The target is antibiotic biosynthesis monooxygenase from Euryarchaeota.

Target sequence: MAIMRLWHGRIPREKGDAYERFLIERAVLDYSSVGGLLKLYFTRRDEDNETHFLLVTIWDSWESIKKFAGENPELAKYYLEDDKFLLEKEKYVQHYEIFYER

Starting minibinder sequence: MSRREIEEEIARLKALIATLIEDIPLFDRRVKEVKRKIAGGGGGDELKDLREDLDFNSSMFIRTKKSLKLARKKLAEVEAQ

Structure prediction before any mutation:
């Protein structure tokens, strides 16, 4: 059963483009290096004062997610650079089993 | 890829590699610091937080080293074009 993993981050609006660039250059490499990644959708939504990023990844198994995220896959992982961007570091990420796709 | 696109990708990869080289010892230091705090004694919720910090920093240390290896391999491939 495929699993959707959702990571969310909030950034000051003026840093949105720089963080998008950072995610493409650093995070895509890391996620793509792991076997079992099926799909990756890095998305953003701009608000007046903040930009919200939602990193959506789809995995073939919990075992593949653990290779990326460690033995506690619900714990969010952060780059050192995230301290320059994120307004807060959410402790947990959400996972959903995919029971239908088209 | 055009020659300019290749040159831009090389510069991008070199900058990423430099960042990864700097990050590795920082995560290594954080792992050692968290281990010392655990050895110094903690209980209950504080110990749980320290163990999670250890898992986080240890995972990032390993992943950052893997990313460096991959970035170097990709740089070599782009340079060979």
């Amino acid at each position: 059963m495929a699993i959707m993993r959702l990571w969310h981050g909030r950034i000051p609006r003026e840093k949105g483009d720089a963080y998008e660039r950072f995610l493409i250059e650093r995070a895509v490499l890391d996620y793509s290096s792991v076997g079992g990644l099926l799909k990756l959708y890095f998305t953003r939504r701009d608000e007046d004062n903040e930009t919200h990023f939602l990193l959506v990844t789809i995995w073939d198994s919990w075992e593949s997610i653990k290779k990326f995220a460690g033995e506690n896959p619900e714990l969010a992982k952060y780059y050192l650079e995230d301290d320059k961007f994120l307004l807060e570091k959410e402790k947990y990420v959400q996972h959903y089993e995919i029971f239908y796709e088209r | 890829m055009s020659r300019r696109e290749i040159e831009e990708e090389i510069a991008r990869l070199k900058a990423l590699i430099a960042t990864l080289i700097e990050d590795i010892p920082l995560f290594d230091r954080r792992v050692k610091e968290v281990k010392r705090k655990i050895a110094g004694g903690g209980g209950g919720d504080e110990l749980k937080d320290l163990r999670e910090d250890l898992d986080f920093n240890s995972s990032m240390f390993i992943r950052t080293k893997k990313s460096l290896k991959l970035a170097r391999k990709k740089l070599a491939e782009v340079e060979a074009q």

All structures and binding outcomes here are predictions from computer-modelled interfaces, not measurements.

Is a candidate with tyrosine in place of Arg12 predicted to bind better, worse or the same as the starting design? Far worse. Arg12, in the binder's first helix, rests against the target's Glu25, and with tyrosine no reliable bound arrangement emerges. A flexible, positive side chain probably suits this acidic neighbour better than a bulky, neutral ring. The start remains the running best.

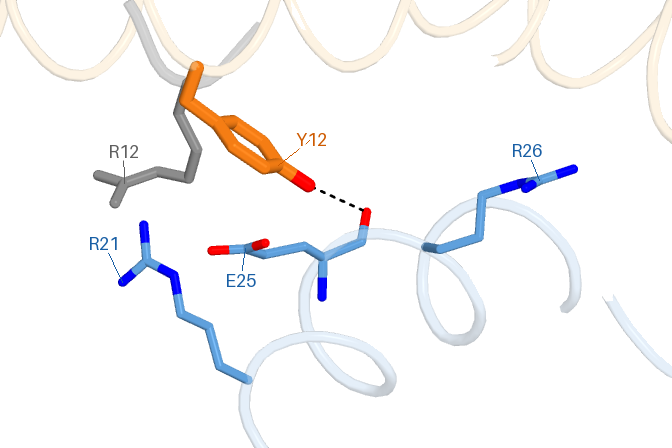
Tyrosine (orange) in place of binder Arg12 (gray), with target Arg21, Glu25 and Arg26 in blue. In every panel, a dashed line is a polar contact in that particular model; only those that persist from model to model count as bonds in the text.

Should lysine in place of Arg63 be considered a gain-of-binding mutation? No, it brings a large predicted loss. From the binder's second helix, Arg63 touches target Asp30 and Phe68, forming a salt bridge with the former and a hydrogen bond to the latter's backbone. The lysine candidate cannot be placed with confidence. Since lysine keeps the charge, arginine's broad, hydrogen-bonding guanidinium group seems to matter.

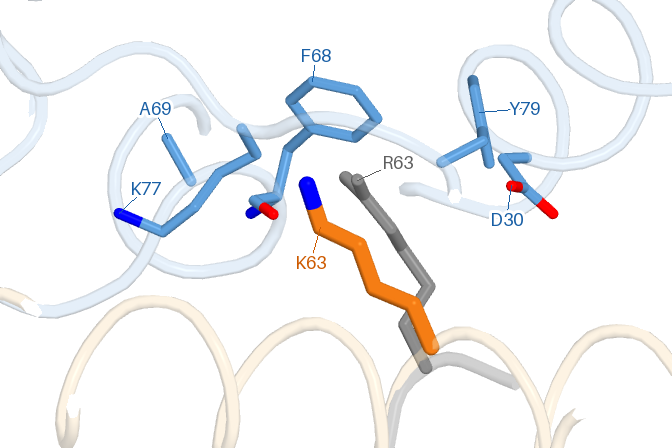
Lysine in place of binder Arg63, laid onto the earlier pose beside target Asp30 and Phe68.

Does phenylalanine in place of Met60 enhance predicted affinity over the running best? No, it diminishes it. Met60, on the second helix, lies against target Tyr79, while the mutant's position on the target is uncertain. Both side chains are hydrophobic, so the problem may be shape: methionine can bend where a rigid ring cannot.

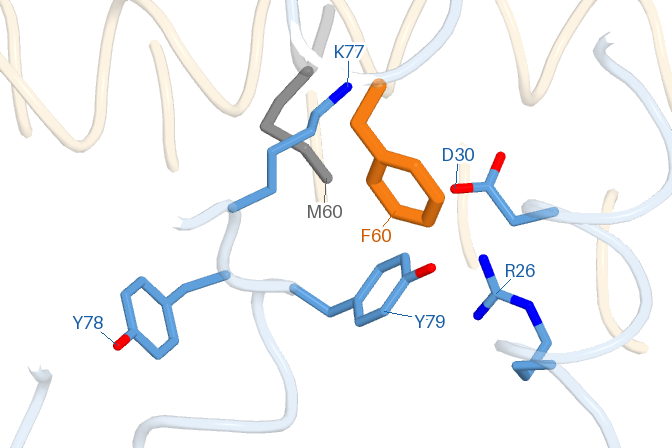
Phenylalanine in place of binder Met60, near target Lys77, Tyr78 and Tyr79.

With valine in place of Asp23, is modelled binding better, worse or the same? Far worse. This first-helix aspartate forms a salt bridge with target Arg26 and touches Leu80, though it also sits near the target's like-charged Glu81. Valine yields no dependable complex. Losing the carboxylate apparently outweighs any relief from repulsion, and valine's branched shape is also poorly suited to helices.

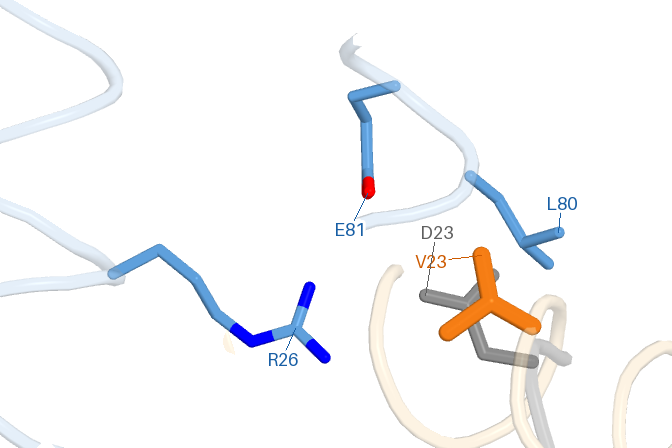
Valine in place of binder Asp23, laid onto the earlier pose with target Arg26, Leu80 and Glu81.

Does glutamine in place of Asp55 count as a gain-of-binding mutation? No, it is predicted to lose binding. Asp55, in the second helix, makes a salt bridge with target Lys77, and the glutamine candidate has no trustworthy placement. An amide can form hydrogen bonds but cannot balance the lysine's charge, which may explain the loss.

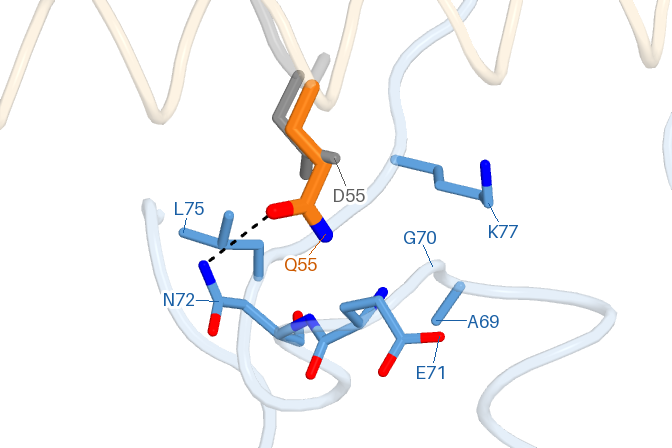
Glutamine in place of binder Asp55, near target Glu71, Asn72 and Lys77.

Does the candidate with asparagine in place of Leu16 show enhanced affinity? No, its computed affinity is greatly diminished. Leu16, on the first helix, meets target Leu29 in a typical hydrophobic pairing. With asparagine, the way the proteins meet becomes unclear. A short polar amide is presumably a poor cover for that greasy surface.

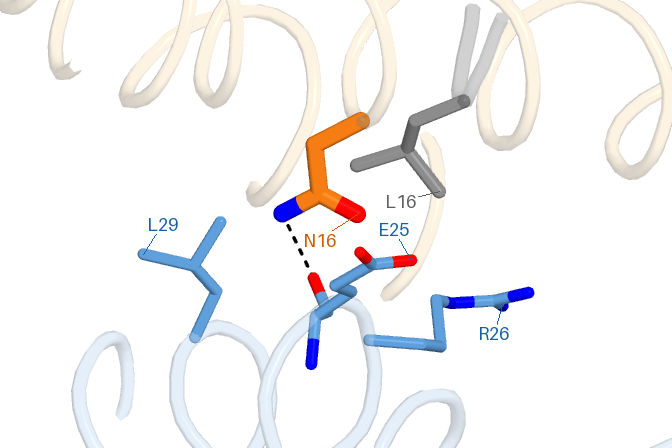
Asparagine in place of binder Leu16, with target Glu25, Arg26 and Leu29.

Is asparagine in place of Glu52 better, worse or the same for predicted binding? Worse. Glu52 reaches from the second helix to lie against target Leu75 and form a salt bridge with target Lys91. The mutant gives no reliable complex to inspect. Asparagine is both shorter and uncharged, so lost packing, lost charge or both could be responsible.

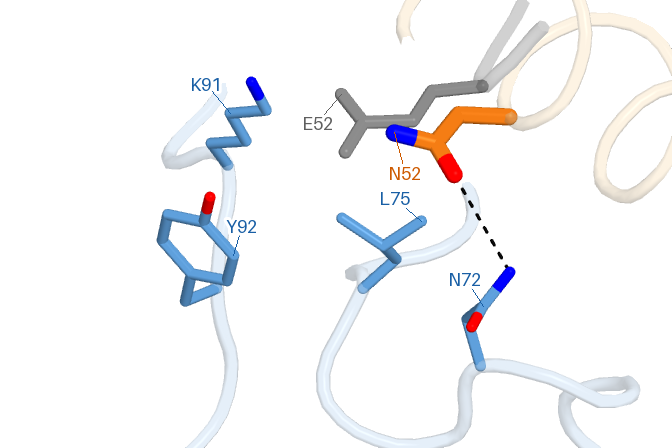
Asparagine in place of binder Glu52, near target Asn72, Leu75 and Lys91.

Should leucine in place of Asp55 be expected to gain binding? No, it loses binding in the model. Leucine cannot reproduce the salt bridge to target Lys77, and its own contacts are uncertain. Both a polar and a hydrophobic replacement now fall short, suggesting that the negative charge is what counts here.

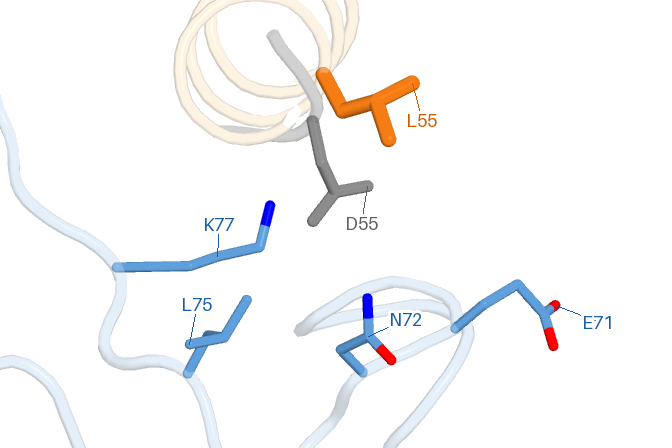
Leucine in place of binder Asp55, with target Glu71, Asn72, Leu75 and Lys77.

Does arginine in place of Lys66 enhance computed affinity over the running best, still the starting design? Yes, it does. Lys66, on the second helix, only grazes target Ser33, whereas arginine settles against both Ser33 and Val34. Binder Lys74 also gains contact with target Leu29. Arginine's longer reach and flat end plausibly cover this patch more fully. This candidate becomes the running best.

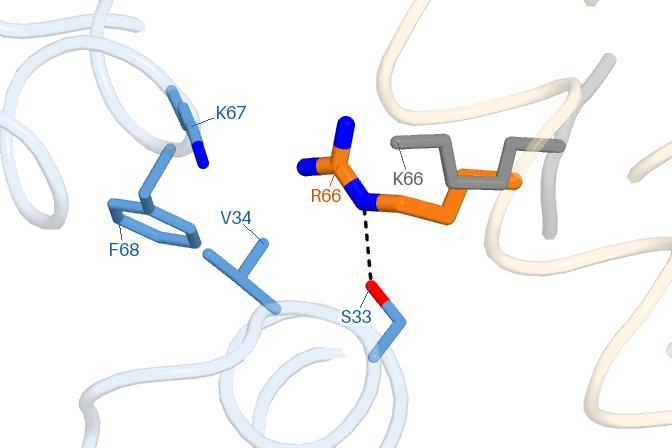
Arginine in place of binder Lys66, beside target Ser33, Val34, Lys67 and Phe68.

Is the candidate with isoleucine in place of Glu52 predicted to bind better, worse or the same? About the same, so the mutation is not kept. Isoleucine retains contact with target Leu75 but gives up the salt bridge to Lys91. Elsewhere, binder Ser59 meets target Lys77, while binder Asp55 and Phe56 lose their packing against target Asn72 and Tyr78, respectively. Read alongside the asparagine result, this suggests that the charge is dispensable if Leu75 stays well covered.

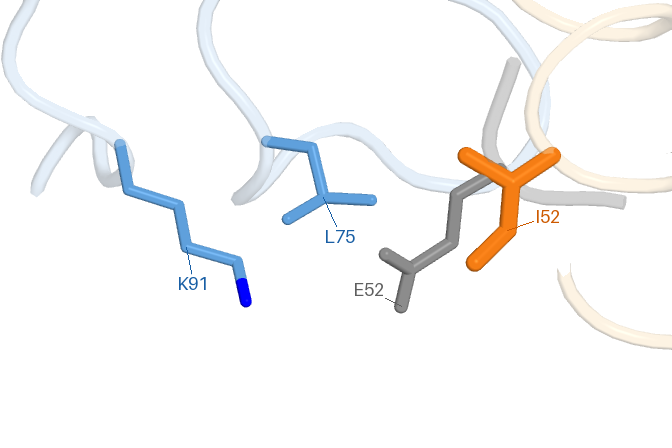
Isoleucine in place of binder Glu52, with target Leu75 and Lys91.

Should histidine in place of Phe56 be considered a gain-of-binding mutation? Yes, it gains predicted binding. On the second helix, phenylalanine lies against target Lys77 and Tyr78. Histidine keeps the Lys77 contact and hydrogen-bonds to the Tyr78 backbone. Binder Ser59 also meets Lys77, while binder Asp55 loses contact with target Gly70 and Glu71, including a backbone hydrogen bond. A ring with polar nitrogens probably suits this target loop better than a purely hydrocarbon one. Histidine joins Arg66 in the running best.

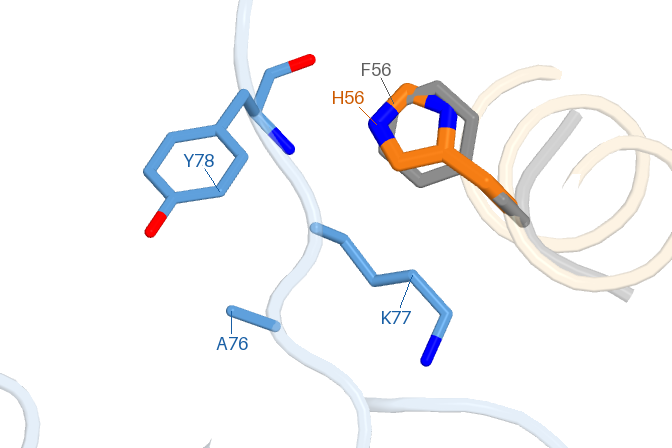
Histidine in place of binder Phe56, near target Ala76, Lys77 and Tyr78.

Does glutamate in place of Arg66 enhance modelled affinity? No, it diminishes it. In the running best, Arg66 touches target Ser33 and Val34 and hydrogen-bonds to Ser33 and the backbone of target Lys67. Glutamate makes no lasting contact, and binder Asp55 trades a hydrogen bond with target Asn72 for one with the Glu71 backbone. Glutamate's shorter reach and inability to donate hydrogen bonds are likely handicaps.

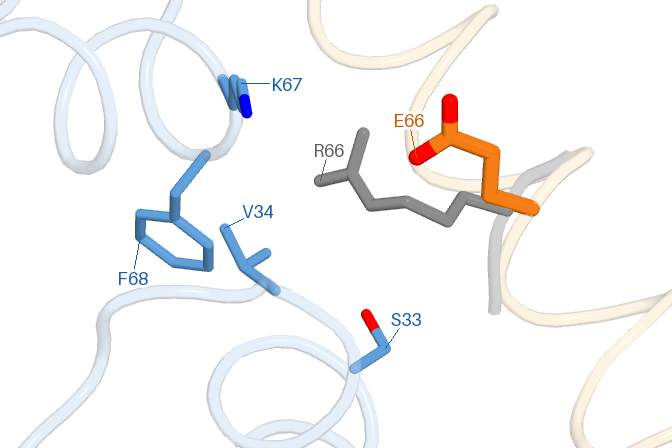
Glutamate in place of binder Arg66, with target Ser33, Val34 and Lys67.

With leucine in place of Arg66, is expected binding better, worse or the same? Worse. Leucine merely brushes target Ser33, losing arginine's hydrogen bonds and its contact with Val34. Lysine, glutamate and leucine all trail arginine, so the site seems to reward its combination of length and hydrogen bonding over charge or greasiness alone. Arg66 stays.

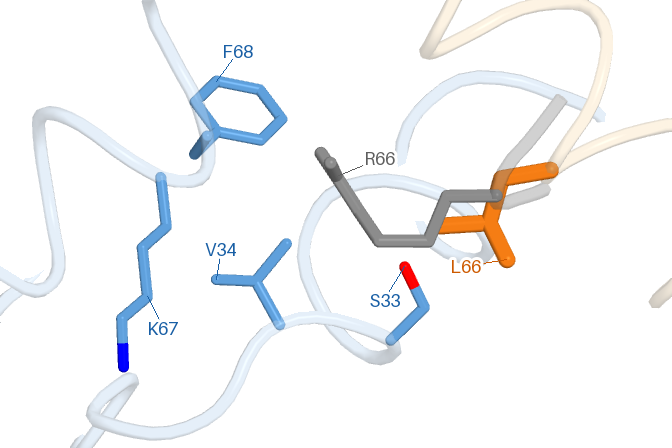
Leucine in place of binder Arg66, with target Ser33, Val34 and Lys67.

Does asparagine in place of Ser59 qualify as a gain-of-binding mutation? Yes, and the predicted gain is large. Serine, on the second helix, touches only target Lys77. Asparagine keeps that contact, reaches target Ala69 and hydrogen-bonds to the backbone of target Phe68. Binder Arg63 recovers its salt bridge with target Asp30, which had lapsed, although binder Asp55 and Ser67 lose hydrogen bonds to target Asn72 and Asp30, respectively. The longer side chain appears to span a gap that serine cannot, and it is carried forward.

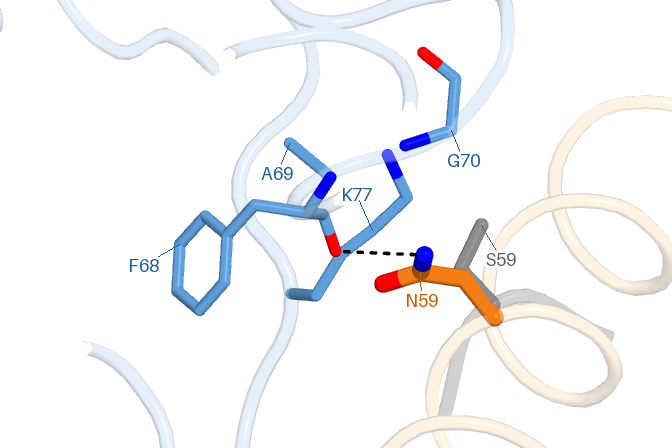
Asparagine in place of binder Ser59, among target Phe68, Ala69, Gly70 and Lys77.

Does glutamate in place of Asp45 enhance predicted affinity over the running best? No, it is comparable. Neither residue at this second-helix position keeps contact with the target, so lengthening the side chain while preserving its charge has little apparent consequence. Asp45 is retained.

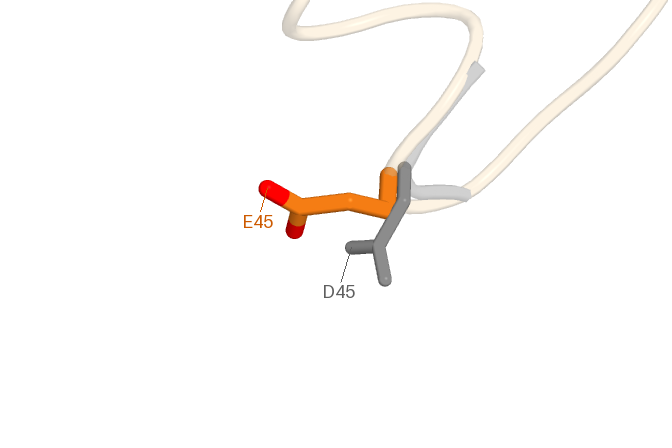
Glutamate in place of binder Asp45, with no target residue near enough to draw.

Is proline in place of Gly42 better, worse or the same for computed binding? About the same. This position lies in a binder loop, where neither residue holds contact with the target. Binder Arg66 regains a hydrogen bond to the backbone of target Lys67, but neither that nor proline's stiffness yields a clear benefit. The running best is unchanged.

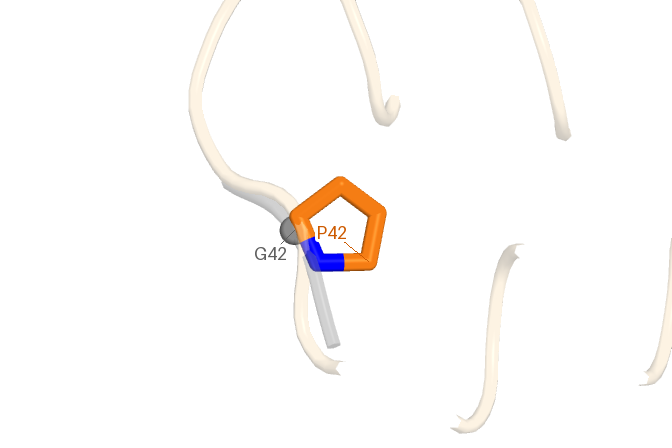
Proline in place of binder Gly42, with no target residue close enough to show.

Should asparagine in place of Asp23 be considered a gain-of-binding mutation? No, predicted binding falls sharply. In the running best, Asp23 touches target Leu80 and lies near Glu81, while the asparagine candidate has no dependable placement. Asparagine nearly matches aspartate in shape, so this result and the valine one point to charge. However, the earlier salt bridge to target Arg26 is absent from the running best, so the contacts do not fully explain the loss.

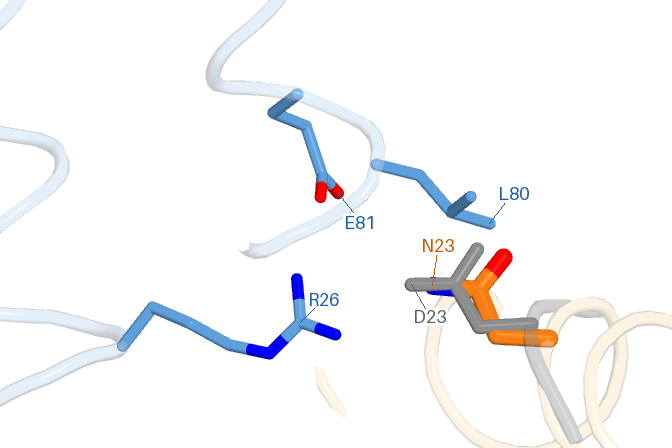
Asparagine in place of binder Asp23, laid onto the earlier pose with target Arg26, Leu80 and Glu81.

The best candidate overall carries histidine in place of Phe56, asparagine in place of Ser59 and arginine in place of Lys66. It is predicted to bind far better than the start, with a confidently modelled interface.

Final sequence: MSRREIEEEIARLKALIATLIEDIPLFDRRVKEVKRKIAGGGGGDELKDLREDLDHNSNMFIRTKRSLKLARKKLAEVEAQ

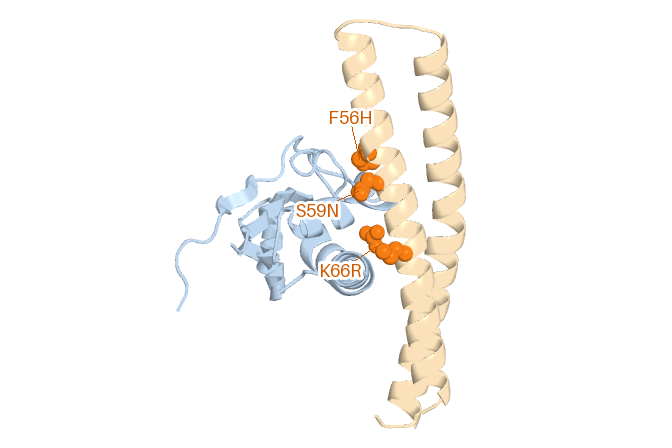
The final complex, with the target pale blue, the binder pale orange and the changed side chains His56, Asn59 and Arg66 as orange spheres.

Against this target, the predictions favor a second helix whose polar side chains both pack closely and reach the target's backbone. Binder Asn59 does this near target Phe68, giving the largest gain, and binder His56 does it near target Tyr78. Arginine is preferred to lysine at binder positions 63 and 66, facing target Asp30 and Ser33. The same helix is best served by an acid at 55 for target Lys77, a flexible methionine at 60, and a side chain at 52 that covers target Leu75, whether glutamate or isoleucine.

On the first helix, the predictions favor keeping Arg12, Leu16 and Asp23, although Leu16 no longer shows a steady contact in the final model. Binder Leu20, Leu26 and Phe27, along with Ser67, Leu70 and Lys74 on the second helix, also touch the target, but their importance is untested. The changes to avoid are neutralizing binder position 23 or 55, putting an aromatic ring at 12 or 60, placing a short polar residue at 16 or 52, and giving up arginine at 63 or 66. The mutations at 42 and 45, away from the target, make little predicted difference.